# Side-chain changes in a nanobody directed at a Kurthia endonuclease

The target is a group I intron endonuclease from Kurthia, or possibly one domain of it. The site spans several strands, an adjoining turn, and the end of a helix with the loop that follows.

Target sequence: MDHRKELKEQYKEIKIEAGIYTITNTQSGDVYVGELNNLKRLNGIQFQLKTNTHNIKKLQADWNELGEGGFKFEVIEVIKQPETGYFDMKKELEKRQLHWIEQLSPAYNA

Starting nanobody: QVQLVETGGGLVQPGGSLRLSCTASGFNVIHHGMNWVRQAPGKGLEWLSGIVPLVGRTSYADSVKGRFTISRDNAKNTLYLQMNSLQPDDTAVYFCARSKRSGLSRNVRGMGYWGQGTQVTVSS

The two are predicted to dock like this:
Amino acid sequence: MDHRKELKEQYKEIKIEAGIYTITNTQSGDVYVGELNNLKRLNGIQFQLKTNTHNIKKLQADWNELGEGGFKFEVIEVIKQPETGYFDMKKELEKRQLHWIEQLSPAYNA
Amino acid sequence: QVQLVETGGGLVQPGGSLRLSCTASGFNVIHHGMNWVRQAPGKGLEWLSGIVPLVGRTSYADSVKGRFTISRDNAKNTLYLQMNSLQPDDTAVYFCARSKRSGLSRNVRGMGYWGQGTQVTVSS
């Protein structure tokens, strides 16, 4: 009976992952590129859109018109943090977000 | 650095089929709106079909809907146009084009990068 393995798997499930995500309007193909220091907070972004409180006005307007079913959320990069040494997650997220904005030319980030 | 190269054009009889390929370099086709556009002799550019970034929803001009199918192979970084039931008025130079912005544009002025084109001739 591997009780220790079960505990390790529980700890993995609480792991915080930072990364870059996209929101794609499935009708127009317009994209928004965002970053989060905890990707589990994507539900919070969906809540903002559902409650008309997202700060990108065009994205919010399109969401209000098309509804949740008109959009796709995807994680496009998970940022790995070294186990030791200094690592500036905020700076790395800014760098990777800029990279994806350059690669995708996202209409909602204009 | 960004390059689009069309292949697969040629001479085909009316009612025939042809598959065009567009191999991309310098970017990933999954990240951009990708399009097929044609120019018939003495005519302007006509947008035919597009595929949106990421999710890959497709759309078609009425003139080709039901006969043409756009697709992409992300592993080969290649865009395709399957053309069926070809008729003489499908004769044109066919271009692969990448949209300037992530959204799909049915307007050719929304295209930022173009291939050299491949000739398709439908004739008996």
């Amino acid at each position: 009976m591997d009780h220790r393995k079960e505990l390790k798997e529980q700890y993995k499930e609480i792991k915080i992952e930072a990364g870059i995500y996209t929101i794609t309007n499935t009708q127009s193909g317009d994209v928004y590129v965002g970053e989060l220091n905890n990707l589990k907070r994507l539900n919070g972004i969906q809540f903002q859109l559902k409650t008309n409180t997202h700060n990108i006005k065009k994205l919010q307007a399109d969401w209000n018109e098309l509804g949740e079913g008109g959009f796709k959320f995807e994680v496009i990069e998970v940022i790995k943090q070294p186990e030791t040494g200094y690592f500036d997650m905020k700076k790395e997220l800014e760098k990777r977000q800029l990279h994806w904005i350059e690669q995708l030319s996202p209409a909602y980030n204009a | 650095q960004v390059q689009l190269v069309e292949t697969g054009g040629g001479l085909v009889q009316p009612g025939g089929s042809l598959r065009l390929s567009c191999t991309a370099s310098g970017f990933n086709v999954i990240h951009h709106g990708m399009n097929w556009v044609r120019q018939a002799p003495g005519k302007g550019l006509e947008w035919l079909s597009g595929i949106v970034p990421l999710v890959g929803r497709t759309s078609y001009a009425d003139s080709v809907k039901g006969r043409f199918t756009i697709s992409r192979d992300n592993a080969k970084n290649t865009l395709y146009l399957q053309m069926n039931s070809l008729q003489p008025d499908d004769t044109a130079v066919y271009f692969c084009a990448r949209s300037k912005r992530s959204g799909l544009s049915r307007n050719v002025r929304g295209m930022g990068y173009w291939g050299q084109g491949t000739q398709v001739t439908v004739s008996s």

All structures and effects described here come from computation, not from experiment. Residues are numbered sequentially along each chain, without an antibody numbering scheme. Each mutant is made from, and compared with, the best design so far, called the parent.

## H31→Y, V52→T and L104→T

With H31→Y, V52→T and L104→T, predicted affinity falls. In the parent, binder H31 (CDR1) rests on target W100 and L104, binder V52 (CDR2) lies against target G29, and binder L104 (CDR3) pairs its backbone with target S28. The mutant cannot be placed reliably, so the cause is unresolved.

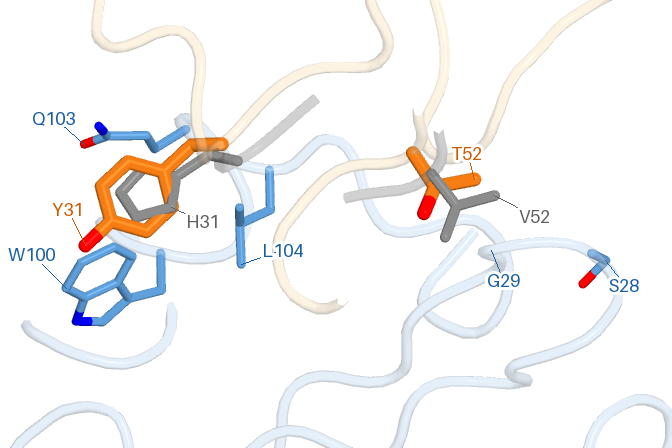
H31→Y and V52→T near target G29, W100 and L104, with old side chains gray, new ones orange and target residues blue. Here and below, any dashes link polar atoms that lie close in one sampled model; the discussion ignores those that don't recur across predictions.

## V52→S

V52→S brings a predicted gain and is carried forward. Serine only grazes target G29, where valine packed. The backbone of binder K100 gains a hydrogen bond to target S105, while binder G103 loses its bond to target D30. A smaller side chain may let the loops settle differently.

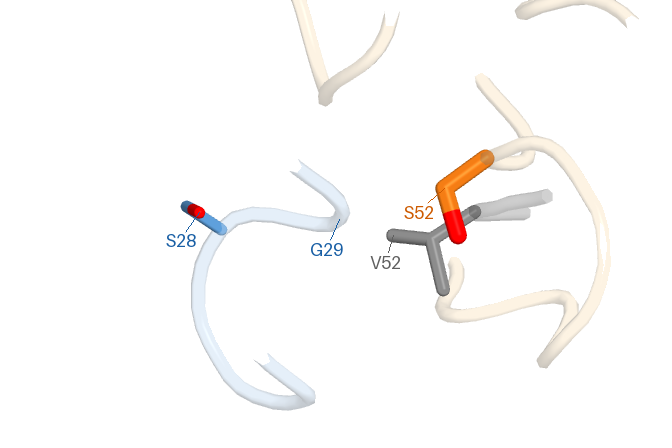
V52→S beside target S28 and G29.

## H31→F

Computed binding goes down with H31→F. Phenylalanine would seem to suit target W100 and L104, the hydrophobic residues under the histidine, but no dependable complex emerges to explain the loss.

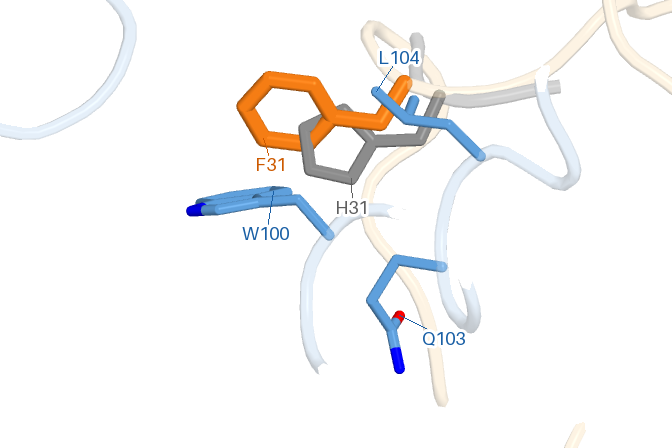
H31→F beside target W100, Q103 and L104.

## R101→E

R101→E causes a large predicted loss. This CDR3 arginine only brushes target S105, P106 and A107, yet with glutamate the nanobody's placement becomes uncertain. Charge reversal may disturb the loop's shape or its electrostatic surroundings.

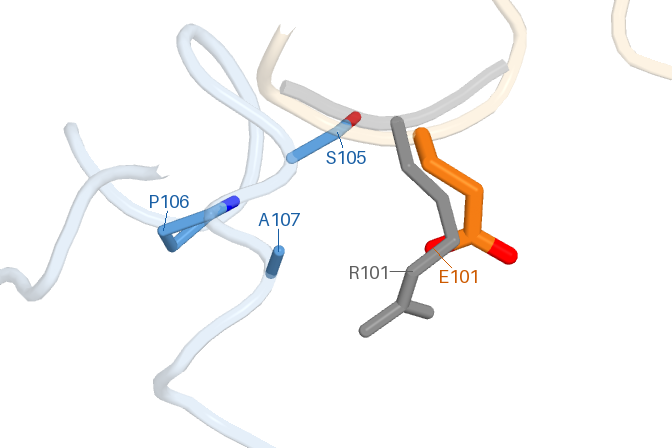
R101→E, laid onto the parent's pose, near target S105, P106 and A107.

## L54→F, R57→L and L104→K

Predicted affinity falls sharply with L54→F, R57→L and L104→K. Binder L54 normally fits against target T22, V31 and L104, while binder R57 hydrogen-bonds to the backbone of target Q27. The new contacts are uncertain, but leucine cannot supply that bond, and phenylalanine may be too bulky.

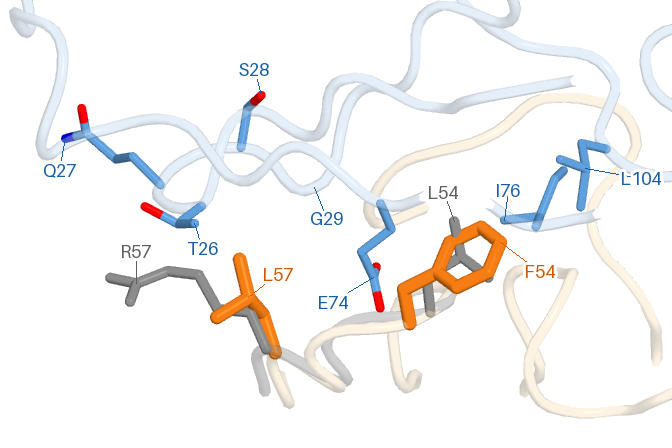
L54→F and R57→L near target Q27, E74, I76 and L104.

## H31→N, V55→I and R101→Q

Together, H31→N, V55→I and R101→Q give a large predicted loss. They remove the ring lying on target W100, enlarge the residue against target T24 and K72, and neutralize a CDR3 charge. Any of these could contribute, and the model is too uncertain to separate them.

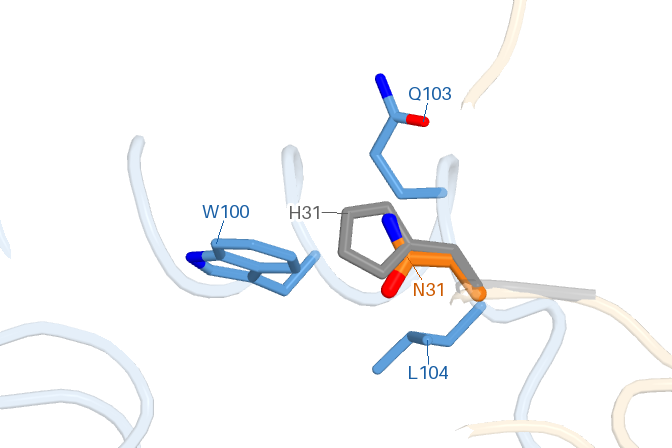
H31→N, laid onto the parent's pose, near target W100, Q103 and L104.

## S52→M, R57→G and S102→G

With S52→M, R57→G and S102→G, computed binding goes down steeply. Binder S102 hydrogen-bonds through its hydroxyl to the backbones of target V31 and A107, and through its main chain to target S105. The mutant, which has no clear placement, lacks both this hydroxyl and the arginine that reaches target Q27. Methionine may also crowd target G29.

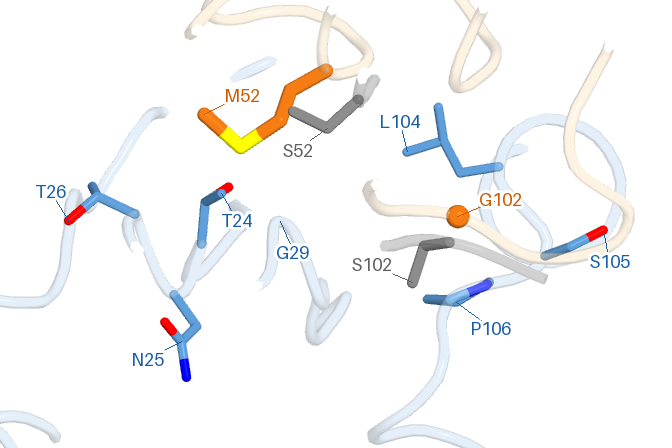
S102→G and S52→M near target T24, G29 and S105.

## L54→V, K100→D and S102→T

A large predicted loss follows L54→V, K100→D and S102→T. The new geometry is unresolved. Valine may fall short of the patch around target V31, aspartate reverses a charge near target S105, and threonine's extra methyl may not fit where serine does.

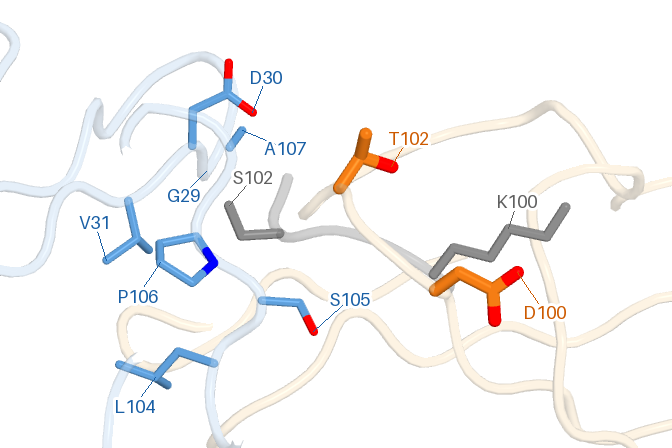
S102→T and K100→D, laid onto the parent's pose, near target V31, S105 and A107.

## H31→F, H32→K and G110→R

Predicted affinity rises with H31→F, H32→K and G110→R, and this mutant becomes the parent. Binder F31 covers target Q103 as well as W100 and L104. Binder K32 keeps the histidine's hydrogen bond to the backbone of target Q103 and adds bonds to target S105 and the E102 backbone. Lysine's long, cationic side chain suits the exposed carbonyls at a helix end.

Binder R110, like the glycine, makes no lasting contact, while binder R57 gains a bond to the backbone of target T26. Since H31→F alone is unfavorable, the gain appears to depend on its companions, plausibly K32, although that change is not isolated.

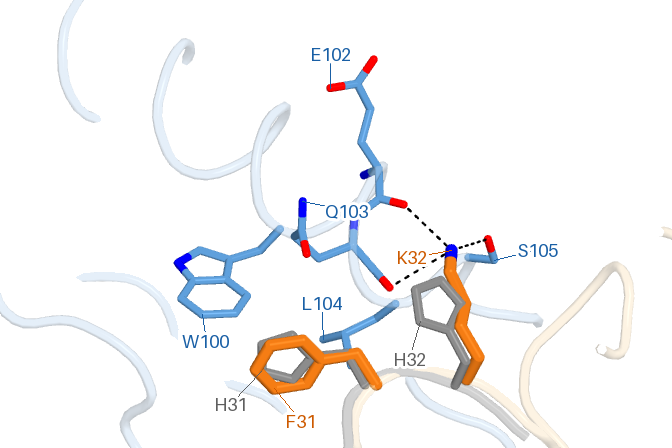
H31→F and H32→K beside target W100, E102, Q103, L104 and S105.

## F31→N and G103→N

F31→N with G103→N produces a predicted loss. Binder N31 retains target L104 but gives up W100 and Q103. At binder position 103, a backbone bond to target G29 gives way to packing against target D30 and A107, and binder R57 loses its bond to target T26. The new packing apparently fails to compensate.

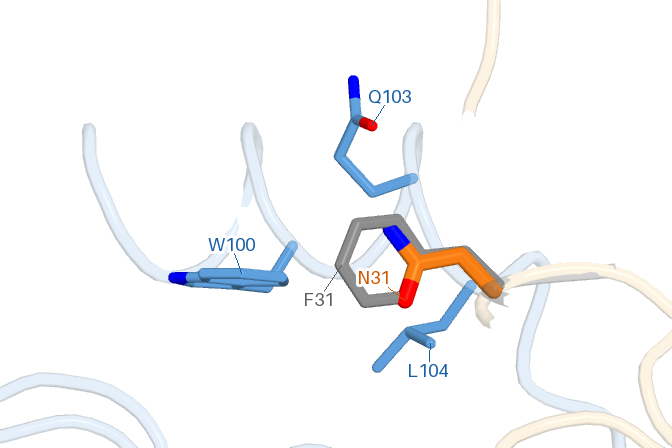
F31→N beside target W100, Q103 and L104.

## K100→Y and S102→Y

Computed binding goes far down with K100→Y and S102→Y, and no credible arrangement is found. Binder K100 only skims target S105, so the likelier cause is a large ring in the serine's place between target V31 and A107.

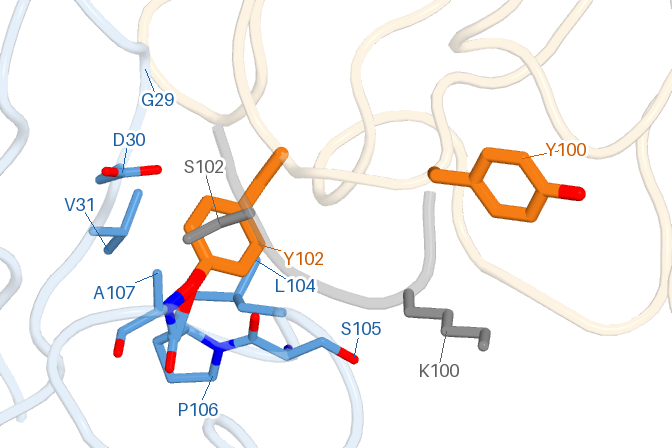
S102→Y and K100→Y near target V31, S105 and A107.

## K32→H, K100→P and R110→G

For K32→H, K100→P and R110→G, the predicted loss is large. This poorly placed mutant lacks the lysine that bonds to target E102, Q103 and S105. It amounts to the earlier H31→F mutant plus a proline, which may distort CDR3.

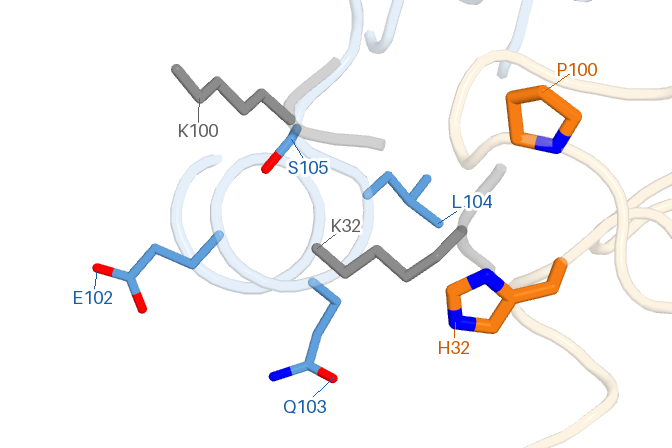
K32→H and K100→P near target E102, Q103 and S105.

## F31→H and S102→K

With F31→H and S102→K, predicted affinity falls steeply, and the complex is ill-defined. Histidine at binder position 31 packs against target W100 in earlier parents, so suspicion rests on lysine, which is probably too long to reproduce serine's bonds to target V31 and A107.

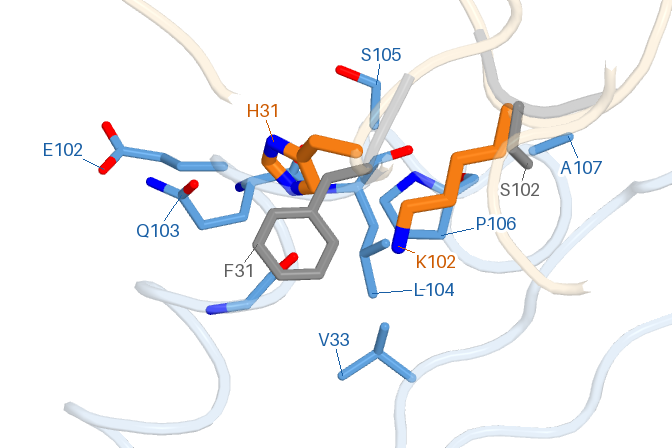
S102→K and F31→H, laid onto the parent's pose, near target W100, L104 and A107.

## G33→A and K100→L

Computed binding goes up with G33→A and K100→L, and both are kept. Binder position 33 still makes no steady contact, and leucine, like lysine, only grazes target S105. Elsewhere, binder G103 shifts its backbone bond from target G29 to D30, and binder L104 now packs against target S28. The benefit may therefore come indirectly, through loop conformation.

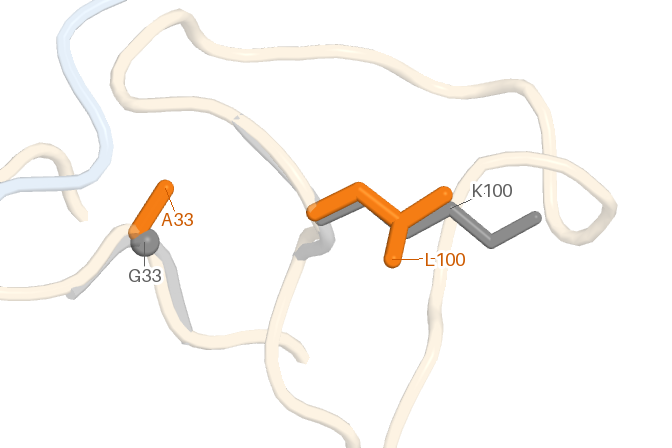
K100→L and G33→A, with no target residue close enough to be drawn.

## S52→Y, S102→T and G103→Q

S52→Y, S102→T and G103→Q lead to a large predicted loss. Each enlarges a small residue facing the target's G29 to V31 stretch. Crowding is a reasonable inference, though no trustworthy structure confirms it.

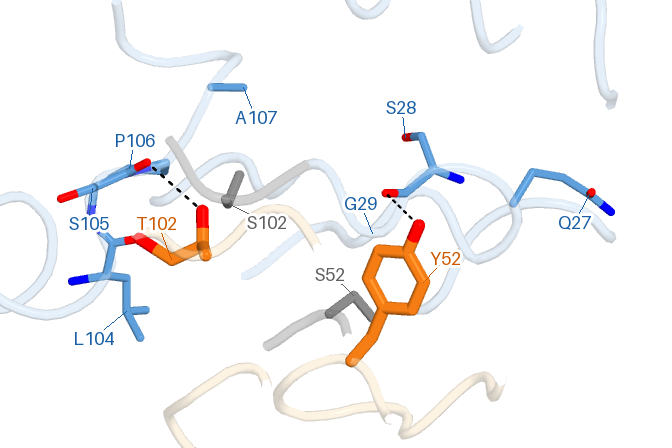
S102→T and S52→Y near target S28, G29, S105 and A107.

## F31→E and R57→Q

Predicted affinity falls a long way with F31→E and R57→Q, leaving the orientation uncertain. In this parent, binder R57 has only slight contact with target T26 and Q27. The greater cost probably lies in replacing the ring on target W100 and L104 with a carboxylate.

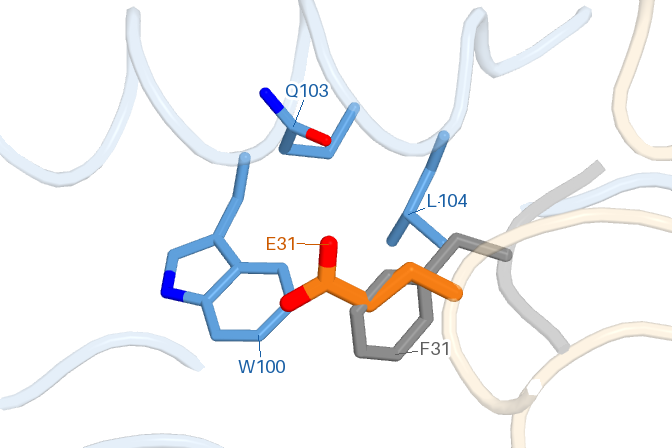
F31→E beside target W100, Q103 and L104.

## R101→K and L104→A

Computed binding goes down with R101→K and L104→A. Lysine preserves arginine's packing against target A107, and alanine keeps the backbone bond to target S28 but loses leucine's packing there. That lost surface may account for the result, even though binder R57 regains packing against target Q27.

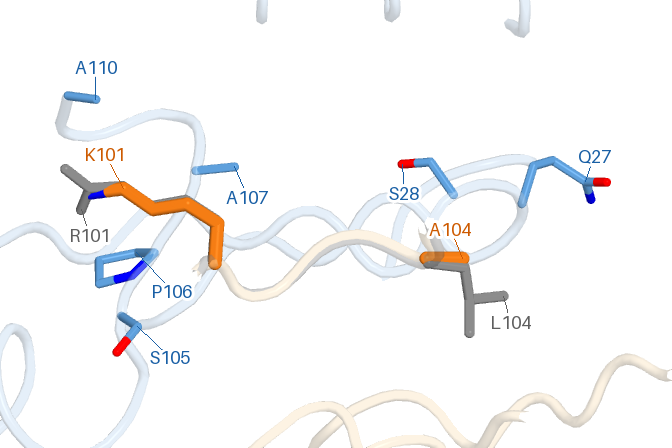
R101→K and L104→A near target S28, P106 and A107.

## G103→S

G103→S alone gives a large predicted loss. The glycine's backbone bonds to target D30, whereas the serine mutant finds no convincing position. Even a small side chain may crowd the target or disfavor a backbone conformation open to glycine.

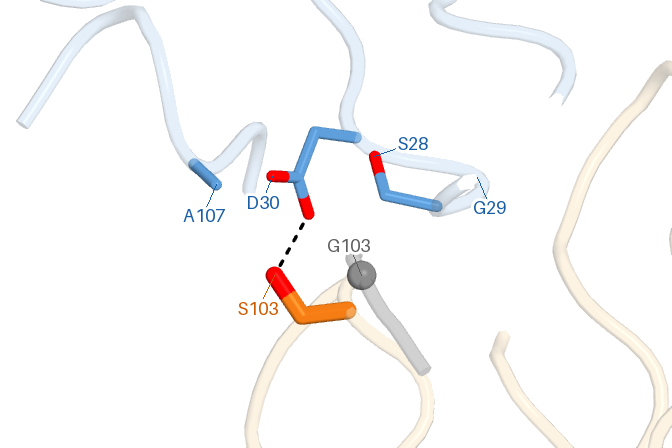
G103→S near target G29, D30 and A107.

## The resulting design and the target's preferences

The best design overall is the G33→A, K100→L mutant, which inherits V52→S, H31→F, H32→K and G110→R. Its predicted gain over the start is large, although confidence in the modelled interface is only moderate.

Final nanobody: QVQLVETGGGLVQPGGSLRLSCTASGFNVIFKAMNWVRQAPGKGLEWLSGISPLVGRTSYADSVKGRFTISRDNAKNTLYLQMNSLQPDDTAVYFCARSLRSGLSRNVRRMGYWGQGTQVTVSS

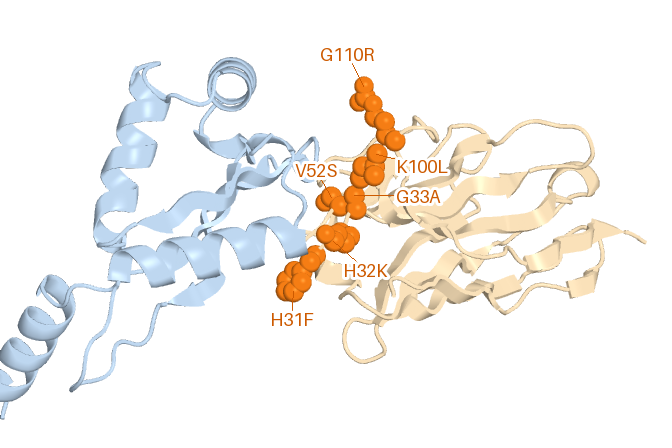
The whole final complex, with the target pale blue, the binder pale orange and side chains that differ from the start as orange spheres.

The predictions favor a CDR3 that lies close along the target, with serine at binder position 102 bonding to the backbones of target V31 and A107, and glycine at 103. On either side, binder R101 and L104 pack against target A107 and S28, respectively. In CDR1, they favor phenylalanine at 31 over target W100 and L104 when it is accompanied by lysine at 32, which reaches the helix end, and by binder R110. In CDR2, they favor a small serine at 52, with aliphatic L54 and V55 retained against target T22 and T24.

They argue most directly against serine at binder position 103 and glutamate at 101. On the weaker evidence of combined changes, they also disfavor replacing binder S102, adding bulk at 52, resizing L54, and placing asparagine or glutamate at 31.